# A minibinder for dihydroneopterin triphosphate 2'-epimerase

The starting design is a 93-residue minibinder that lays two helices across the strands, loops and a helix of its target, dihydroneopterin triphosphate 2'-epimerase from Ectothiorhodospiraceae.

Target: MDPAQSVLINSSAQVDASRIHIKDLRLRTYVGFNKEEQEKRQDVVINIIIDYDALKAAQSDHPDDALNYKTITKQVIELVENNRFLLLEKLVHDILALALAHKAANVVEVEVDKPHALRFSDSVSLTMRGRRGDS

Starting binder: GETEEEREEREKYLARIYEYGREFQEARRRYREILEEDFESPEEKEYRVERAYKIMESRFETFRNRKKEMKGFIPYFTDEEMDRIYEEVTRPQ

Computed backbone of the complex, before any changes:
Amino acid sequence: MDPAQSVLINSSAQVDASRIHIKDLRLRTYVGFNKEEQEKRQDVVINIIIDYDALKAAQSDHPDDALNYKTITKQVIELVENNRFLLLEKLVHDILALALAHKAANVVEVEVDKPHALRFSDSVSLTMRGRRGDS
Amino acid sequence: GETEEEREEREKYLARIYEYGREFQEARRRYREILEEDFESPEEKEYRVERAYKIMESRFETFRNRKKEMKGFIPYFTDEEMDRIYEEVTRPQ
């Protein structure tokens, strides 16, 4: 018996969902419409959760079947650092749209946190969740 | 060798890391200034000092994270270069 087939015979696991989490990506950008916010970059903490079909990549062990989270991260860094955003909504939306442009990304959730943006709380954040519309 | 495009990308990333480093150093200087300032009340001073300290911490964490991300994308930077950048940025002033 092939050892690989022996492992499959002993397995009854089912994969219901797969996701990658790009955790706590910290960048600086202009975000806000106040004069101070337009003149000075703020720290932002970015969390991106991407639902995708990992089973195809897991079964084929072929790189072309995998979600390229390194490319997504590099694109997000370049988007965020090289642009200015009056609204947190625009920043979150643009990150969401960028991630959803990747064919493997079925559902994406993006949260952007502005640490210390409020006097009496640790932060303010905005979360958007979206899915591909090209079924 | 390194192509011209690779060198330009590396220089751009390096400049960004130092920019984050300078922003940490500015926040550190601002924190030190606030420690010496007078405010309307002890409560306002406590708030201003705490906020300035947290901003300084946030700038440092962002600088450190960005330095780490650079090594992930530009693998020909050495650990010695990354340590030297860290030491230069964090040096007391």
């Amino acid at each position: 018996m092939d050892p690989a087939q022996s492992v499959l015979i002993n397995s009854s696991a089912q994969v219901d969902a797969s996701r990658i989490h790009i955790k706590d990506l910290r960048l600086r950008t202009y975000v806000g419409f106040n004069k101070e916010e337009q003149e000075k970059r703020q720290d932002v903490v970015i969390n991106i959760i991407i639902d995708y079909d990992a089973l195809k990549a897991a079964q084929s062990d072929h790189p072309d079947d995998a979600l390229n989270y390194k490319t997504i991260t590099k694109q997000v860094i370049e988007l965020v650092e090289n642009n200015r955003f009056l609204l947190l909504e625009k920043l979150v939306h643009d990150i969401l749209a960028l991630a959803l442009a990747h064919k493997a990304a079925n559902v994406v959730e993006v949260e952007v946190d502005k640490p210390h943006a409020l006097r009496f709380s640790d932060s303010v954040s905005l979360t958007m969740r979206g899915r591909r519309g090209d079924s | 060798g390194e192509t011209e495009e690779e060198r330009e990308e590396r220089e751009k990333y390096l400049a960004r890391i130092y920019e984050y480093g300078r922003e940490f150093q500015e926040a550190r200087r601002r924190y030190r200034e606030i420690l010496e300032e007078d405010f309307e009340s002890p409560e306002e001073k406590e708030y201003r000092v705490e906020r300035a300290y947290k901003i300084m911490e946030s700038r440092f964490e962002t600088f450190r994270n960005r330095k780490k991300e650079m090594k992930g994308f530009i693998p020909y930077f050495t650990d010695e270069e990354m340590d030297r950048i860290y030491e230069e940025v964090t040096r007391p002033q």

From binder helix 1, Arg16 and Tyr20 reach target Glu81, while Glu19 and Glu23 face target arginines. Helix 2 runs from target Arg119, past Asp43 and Arg26, to Ile77. All structures and outcomes here are computed predictions about the interface, not measurements. Each variant adds binder mutations to the current lead, initially the starting design.

## p.Arg59Lys + p.Phe73Met

Is binding lower or higher after p.Arg59Lys + p.Phe73Met? Lower, by prediction. Lys59 keeps the salt bridge to target Asp43 but stops packing against it and target Arg28, while Met73 loses target Ile77. Both replacements give up a broad, flat group, which may explain the poorer packing.

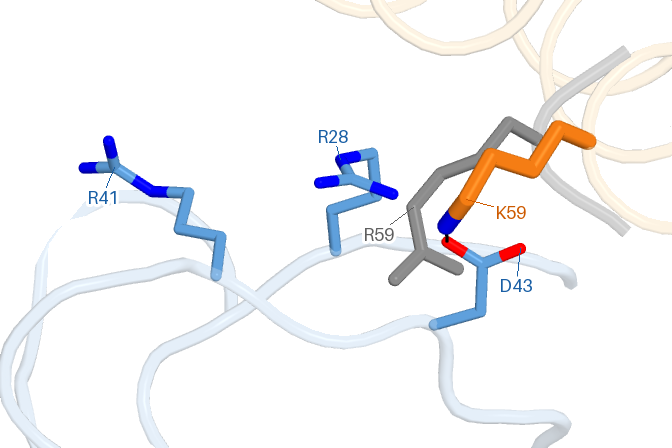
Binder p.Arg59Lys, with the old side chain gray, the new one orange, and target Arg28, Arg41 and Asp43 blue. Each close-up shows one of several predicted models, with close polar atoms joined by dashes; the description keeps to bonds found in a majority of the models.

## p.Tyr13Trp + p.Glu23Asp

With p.Tyr13Trp + p.Glu23Asp, would the complex be more or less stable? More stable, as modelled, and this becomes the current lead. Tyr13 only grazes the target helix, whereas Trp13 rests on its Lys74 and Ile77, although binder Phe73 loses Ile77. The shorter Asp23 keeps target Arg28 but releases Arg41. The larger ring plausibly helps, but neither mutation is tested alone.

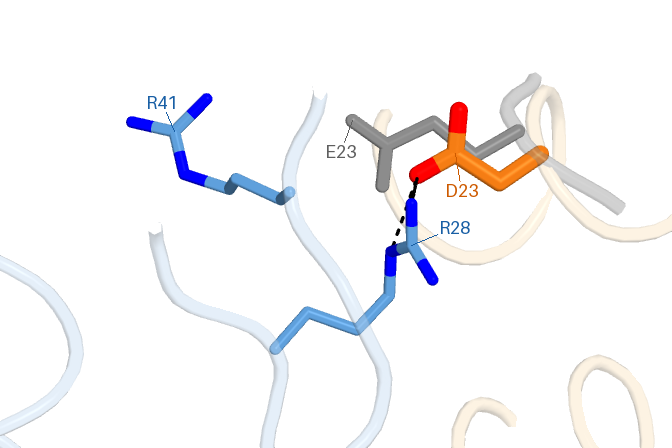
Binder p.Glu23Asp beside target Arg28 and Arg41.

## p.Glu9Phe + p.Glu69Met

What does p.Glu9Phe + p.Glu69Met do to affinity? It lowers predicted affinity sharply. Phe9 touches target Lys74 but cannot form glutamate's salt bridge, and binder Trp13 loses that lysine too. Met69 retains target Leu25 and Ile77, so the lost charge pair is the likelier cause.

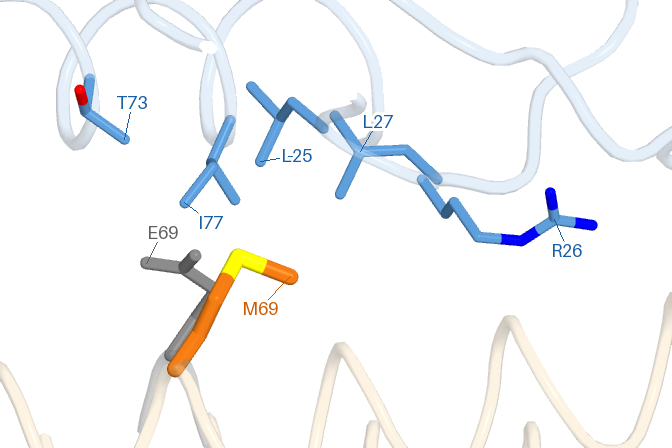
Binder p.Glu69Met near target Leu25, Leu27 and Ile77.

## p.Tyr47His + p.Ile55His

Does p.Tyr47His + p.Ile55His weaken binding? Yes, it is predicted to. His47 adds a hydrogen bond to target Arg119, but His55 gives up isoleucine's packing against target His116. That nonpolar contact may be worth more than the polar ones gained.

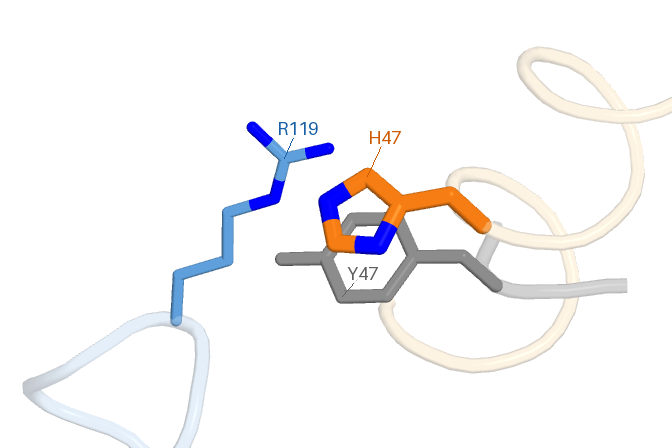
Binder p.Tyr47His beside target Arg119.

## p.Glu26Gln + p.Glu61Lys

Does p.Glu26Gln + p.Glu61Lys hurt or help binding? Neither, as computed, so the current lead stays. Gln26 loses only a glancing contact with target Lys40. Lys61 lies against target Arg26 as glutamate does, suggesting that charge matters little there.

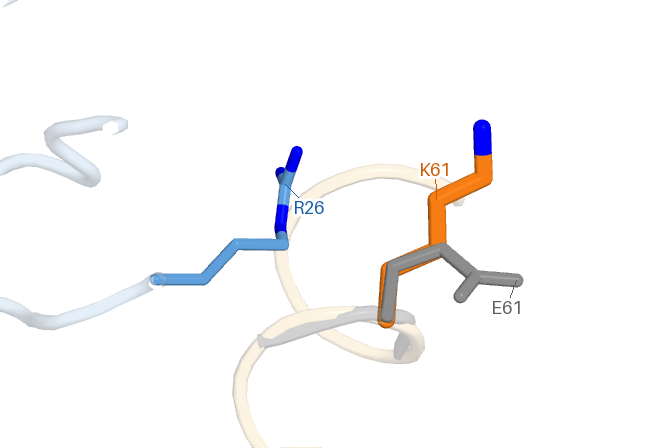
Binder p.Glu61Lys beside target Arg26.

## p.Arg66Ile + p.Phe73Thr

Would the p.Arg66Ile + p.Phe73Thr variant outcompete the current lead? No, it is expected to lose badly. Ile66 forfeits the salt bridge to target Glu81, and the small threonine loses the ring's contacts with target Lys70, Thr73 and Lys74. Two holds on the target helix disappear together, and either loss could matter.

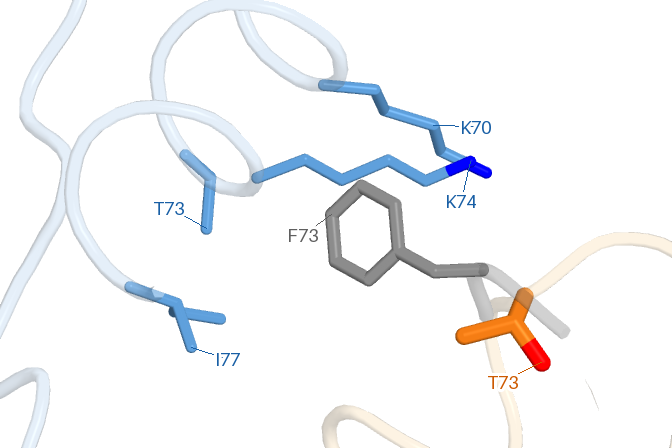
Binder p.Phe73Thr near target Lys70, Thr73, Lys74 and Ile77.

## p.Trp13Arg + p.Tyr47Gln

Is binding lower or higher after p.Trp13Arg + p.Tyr47Gln? Far lower, by prediction. The rings that meet target Lys74, Ile77 and Arg119 are gone. Arginine might be repelled by that lysine, but the binder cannot be placed reliably, so its new contacts are unknown.

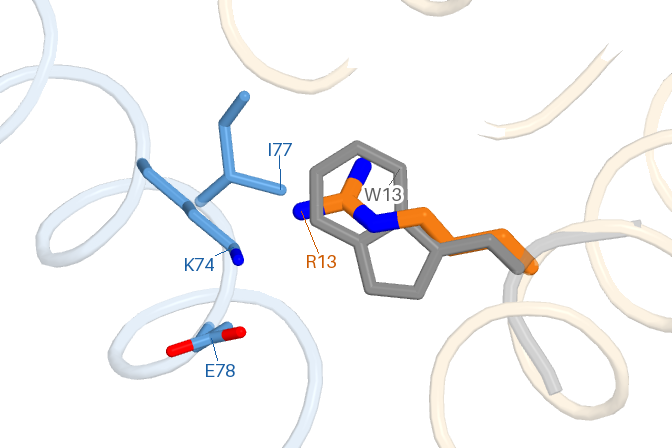
Binder p.Trp13Arg, overlaid on the earlier pose, near target Lys74, Ile77 and Glu78.

## p.Arg51Glu + p.Lys54Tyr

With p.Arg51Glu + p.Lys54Tyr, would the complex be more or less stable? About equally stable, as modelled, and the pair is not kept. Glu51 drops a hydrogen bond to the backbone of target His116, while Tyr54 preserves packing on that histidine. Binder Glu44 also loses its salt bridge to target Arg119, so these polar links seem dispensable.

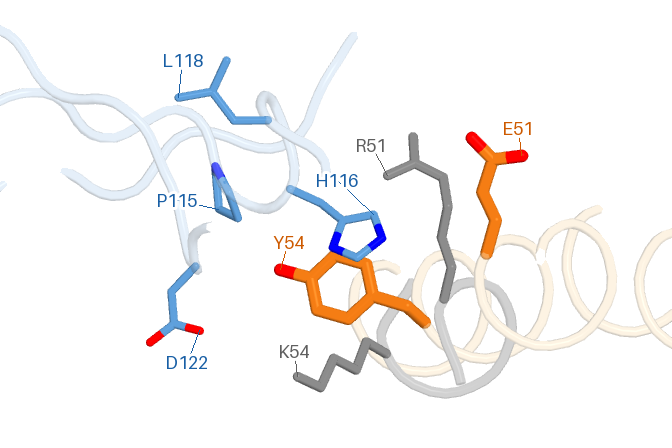
Binder p.Arg51Glu + p.Lys54Tyr near target Pro115, His116, Leu118 and Asp122.

## p.Glu9Arg + p.Ser58Ala

What does p.Glu9Arg + p.Ser58Ala do to affinity? It lowers computed affinity. Arg9 pairs with target Glu78 but puts a positive charge beside target Lys74, glutamate's former partner. Binder positions 58 and 62 both lose hydrogen bonds to target Arg26 and Asp43. Either mutation could contribute.

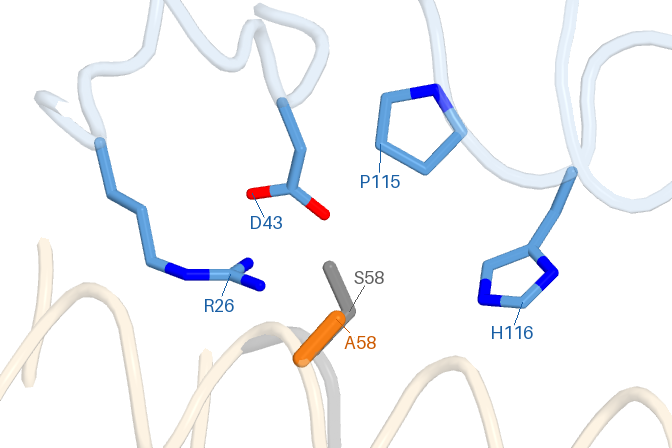
Binder p.Ser58Ala near target Arg26, Asp43 and His116.

## p.Asp23Trp + p.Gly72Asp

Does p.Asp23Trp + p.Gly72Asp weaken binding? Yes, greatly, in the prediction. Trp23 lies against target Arg28 and Arg41 but sacrifices the salt bridge to the former, and Asp72 loses glycine's backbone hydrogen bond to target Lys70. Extra bulk apparently cannot make up for these losses.

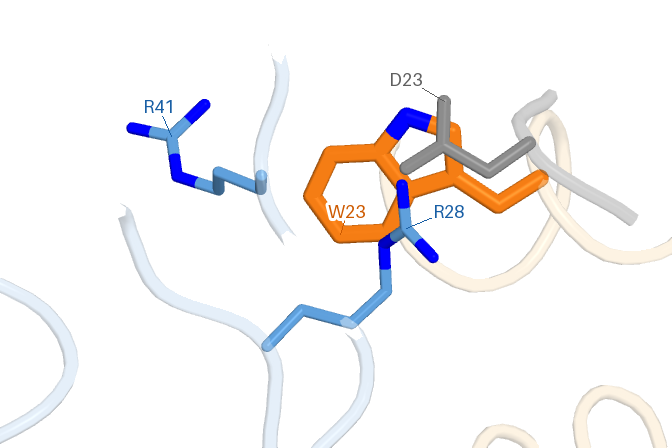
Binder p.Asp23Trp beside target Arg28 and Arg41.

## p.Asp23Ser + p.Arg66Leu

Does p.Asp23Ser + p.Arg66Leu hurt or help? It hurts predicted binding severely. Ser23 offers target Arg28 a hydrogen bond in place of a salt bridge, and Leu66 loses target Glu81 altogether. Removing two complementary charges probably explains the drop.

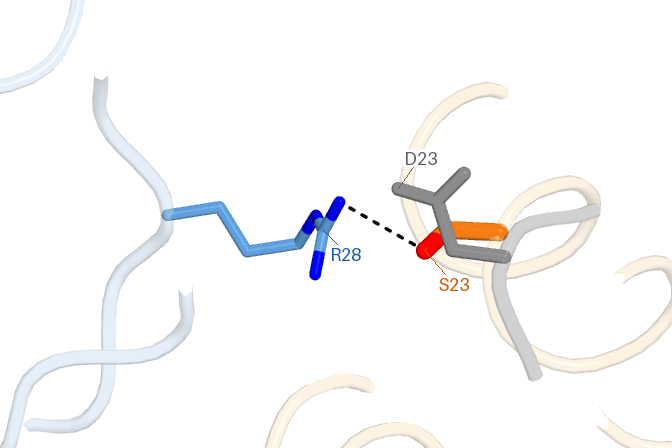
Binder p.Asp23Ser beside target Arg28.

## p.Tyr47Ala + p.Asn65Tyr

Would the p.Tyr47Ala + p.Asn65Tyr variant outcompete the current lead? Plausibly not; they are modelled as evenly matched, and the lead stays. Ala47 lets go of target Arg119, while Tyr65 still touches target Arg26 without bonding to its backbone. Tyr47 thus looks expendable, which points to positions 55 and 13 in the earlier variants that replace it.

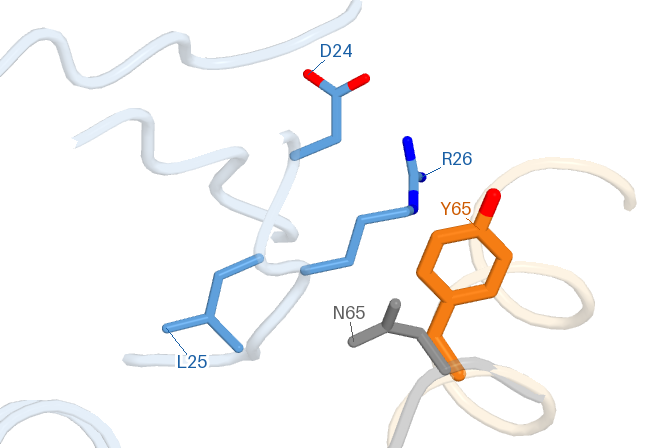
Binder p.Asn65Tyr near target Asp24, Leu25 and Arg26.

## p.Arg16Gln + p.Phe73Met

Is binding lower or higher after p.Arg16Gln + p.Phe73Met? Lower, as computed. Neutral Gln16 still touches target Glu81 but loses the salt bridge, along with hydrogen bonds to that residue's backbone and target Asn82. Met73 loses target Lys74. Both variants carrying this methionine fall behind, though neither isolates it.

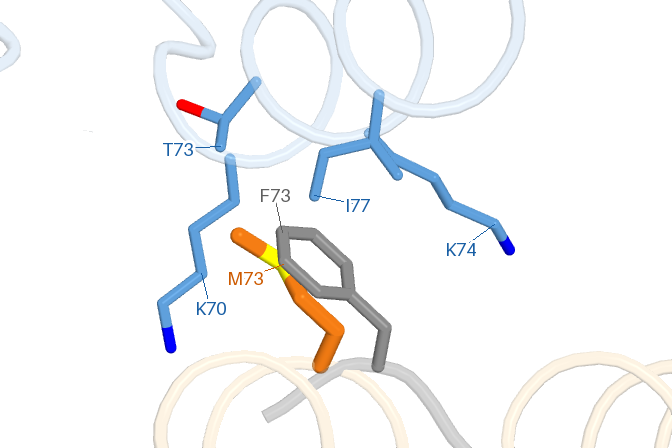
Binder p.Phe73Met near target Lys70, Thr73, Lys74 and Ile77.

## p.Ser58Asn + p.Glu61Lys

With p.Ser58Asn + p.Glu61Lys, would the complex be more or less stable? Predicted stability is about equal, so neither is kept. Asn58 bonds to target His116 instead of Arg26 and Asp43, and binder Thr62 loses its hydrogen bonds to both. Lys61 stays against target Arg26. Similar losses accompany p.Glu9Arg + p.Ser58Ala, so either the new bond compensates here or Arg9 does the damage there.

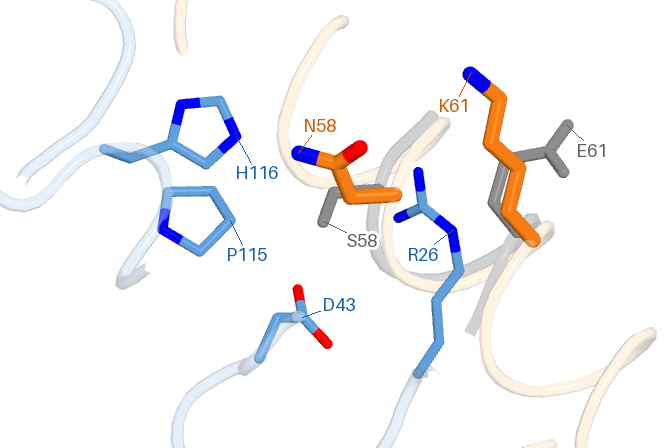
Binder p.Ser58Asn + p.Glu61Lys near target Arg26, Asp43 and His116.

## p.Asp23Arg + p.Asn65Tyr

What does p.Asp23Arg + p.Asn65Tyr do to affinity? Predicted affinity falls steeply, and no dependable pose emerges. Since Tyr65 is tolerated in another variant, suspicion falls on Arg23, which replaces the acid paired with target Arg28 with a like charge.

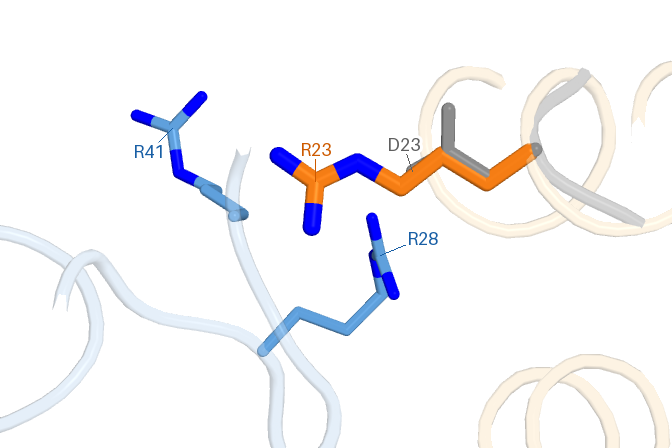
Binder p.Asp23Arg, overlaid on the earlier pose, near target Arg28 and Arg41.

## p.Asn65Gln + p.Glu69Leu

Does p.Asn65Gln + p.Glu69Leu weaken binding? No, it strengthens predicted binding, and this becomes the current lead. The longer Gln65 keeps its hold on target Arg26, adding a hydrogen bond to the backbone of target Asp24 and packing on Leu25. Leu69 meets target Leu25 and Ile77 as glutamate does, but presumably suits these nonpolar neighbours better. The credit cannot be divided.

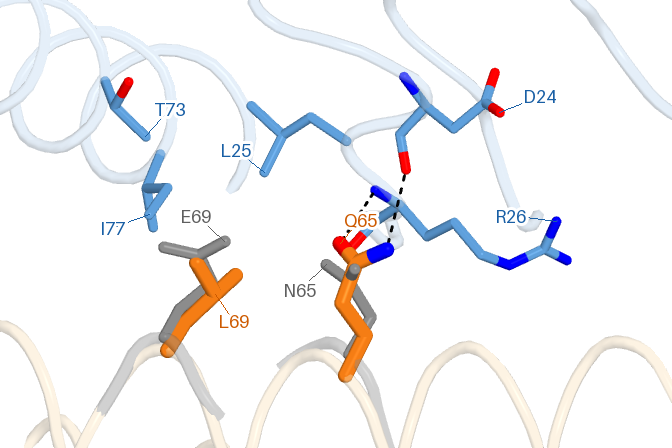
Binder p.Asn65Gln + p.Glu69Leu near target Asp24, Leu25, Arg26 and Ile77.

## p.Glu26Ser + p.Glu61Met

Does p.Glu26Ser + p.Glu61Met hurt or help? It hurts modelled binding badly. In the current lead, Glu26 forms a salt bridge with target Lys40 and Glu61 rests on target Arg26; neither replacement holds a lasting contact. The binder shifts, and its Arg16 loses hydrogen bonds to target Glu81 and Asn82. Both positions tolerate other mutations, so the contacts do not fully explain the drop.

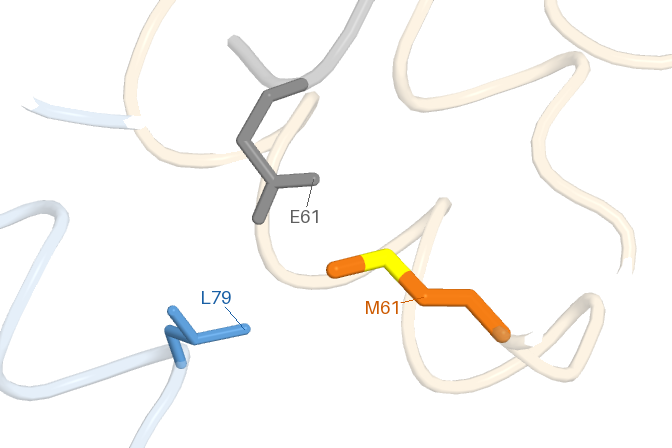
Binder p.Glu61Met, with the old binder overlaid on the new pose and target Leu79 drawn.

## What the target wants

The best design carries p.Tyr13Trp + p.Glu23Asp + p.Asn65Gln + p.Glu69Leu and is predicted to bind far better than the start, with a confidently modelled interface.

Final binder: GETEEEREEREKWLARIYEYGRDFQEARRRYREILEEDFESPEEKEYRVERAYKIMESRFETFRQRKKLMKGFIPYFTDEEMDRIYEEVTRPQ

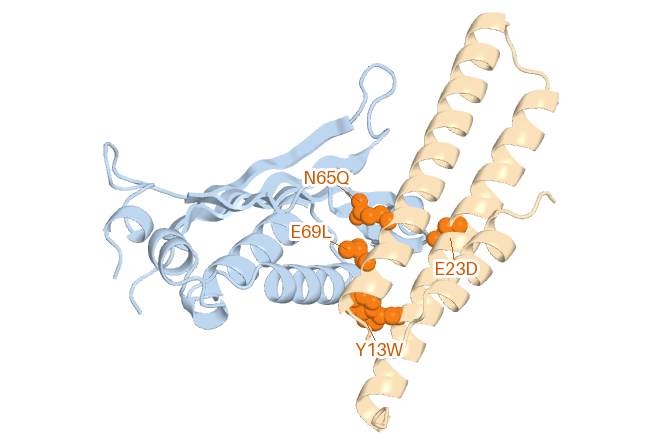
The final complex, with the target pale blue, the binder pale orange and the mutated side chains as orange spheres.

Because the mutations come in pairs, preferences at single positions remain inferences. The predictions favor aromatic rings at binder positions 13 and 73 against the target helix, leucine at 69 against target Leu25 and Ile77, and glutamine at 65 reaching the target backbone. They also favor complementary charges: acids at binder positions 9 and 23 for target Lys74 and Arg28, arginines at 16 and 66 for target Glu81, and arginine at 59 for target Asp43. Binder Tyr20 and Thr62 sit centrally but are never varied.

Binder positions 47, 51 and 54 appear more forgiving, while 26, 58 and 61 give mixed results. The predictions disfavor neutralizing or reversing the favored charges, giving up the rings at 13 and 73, or trading nonpolar Ile55 for histidine.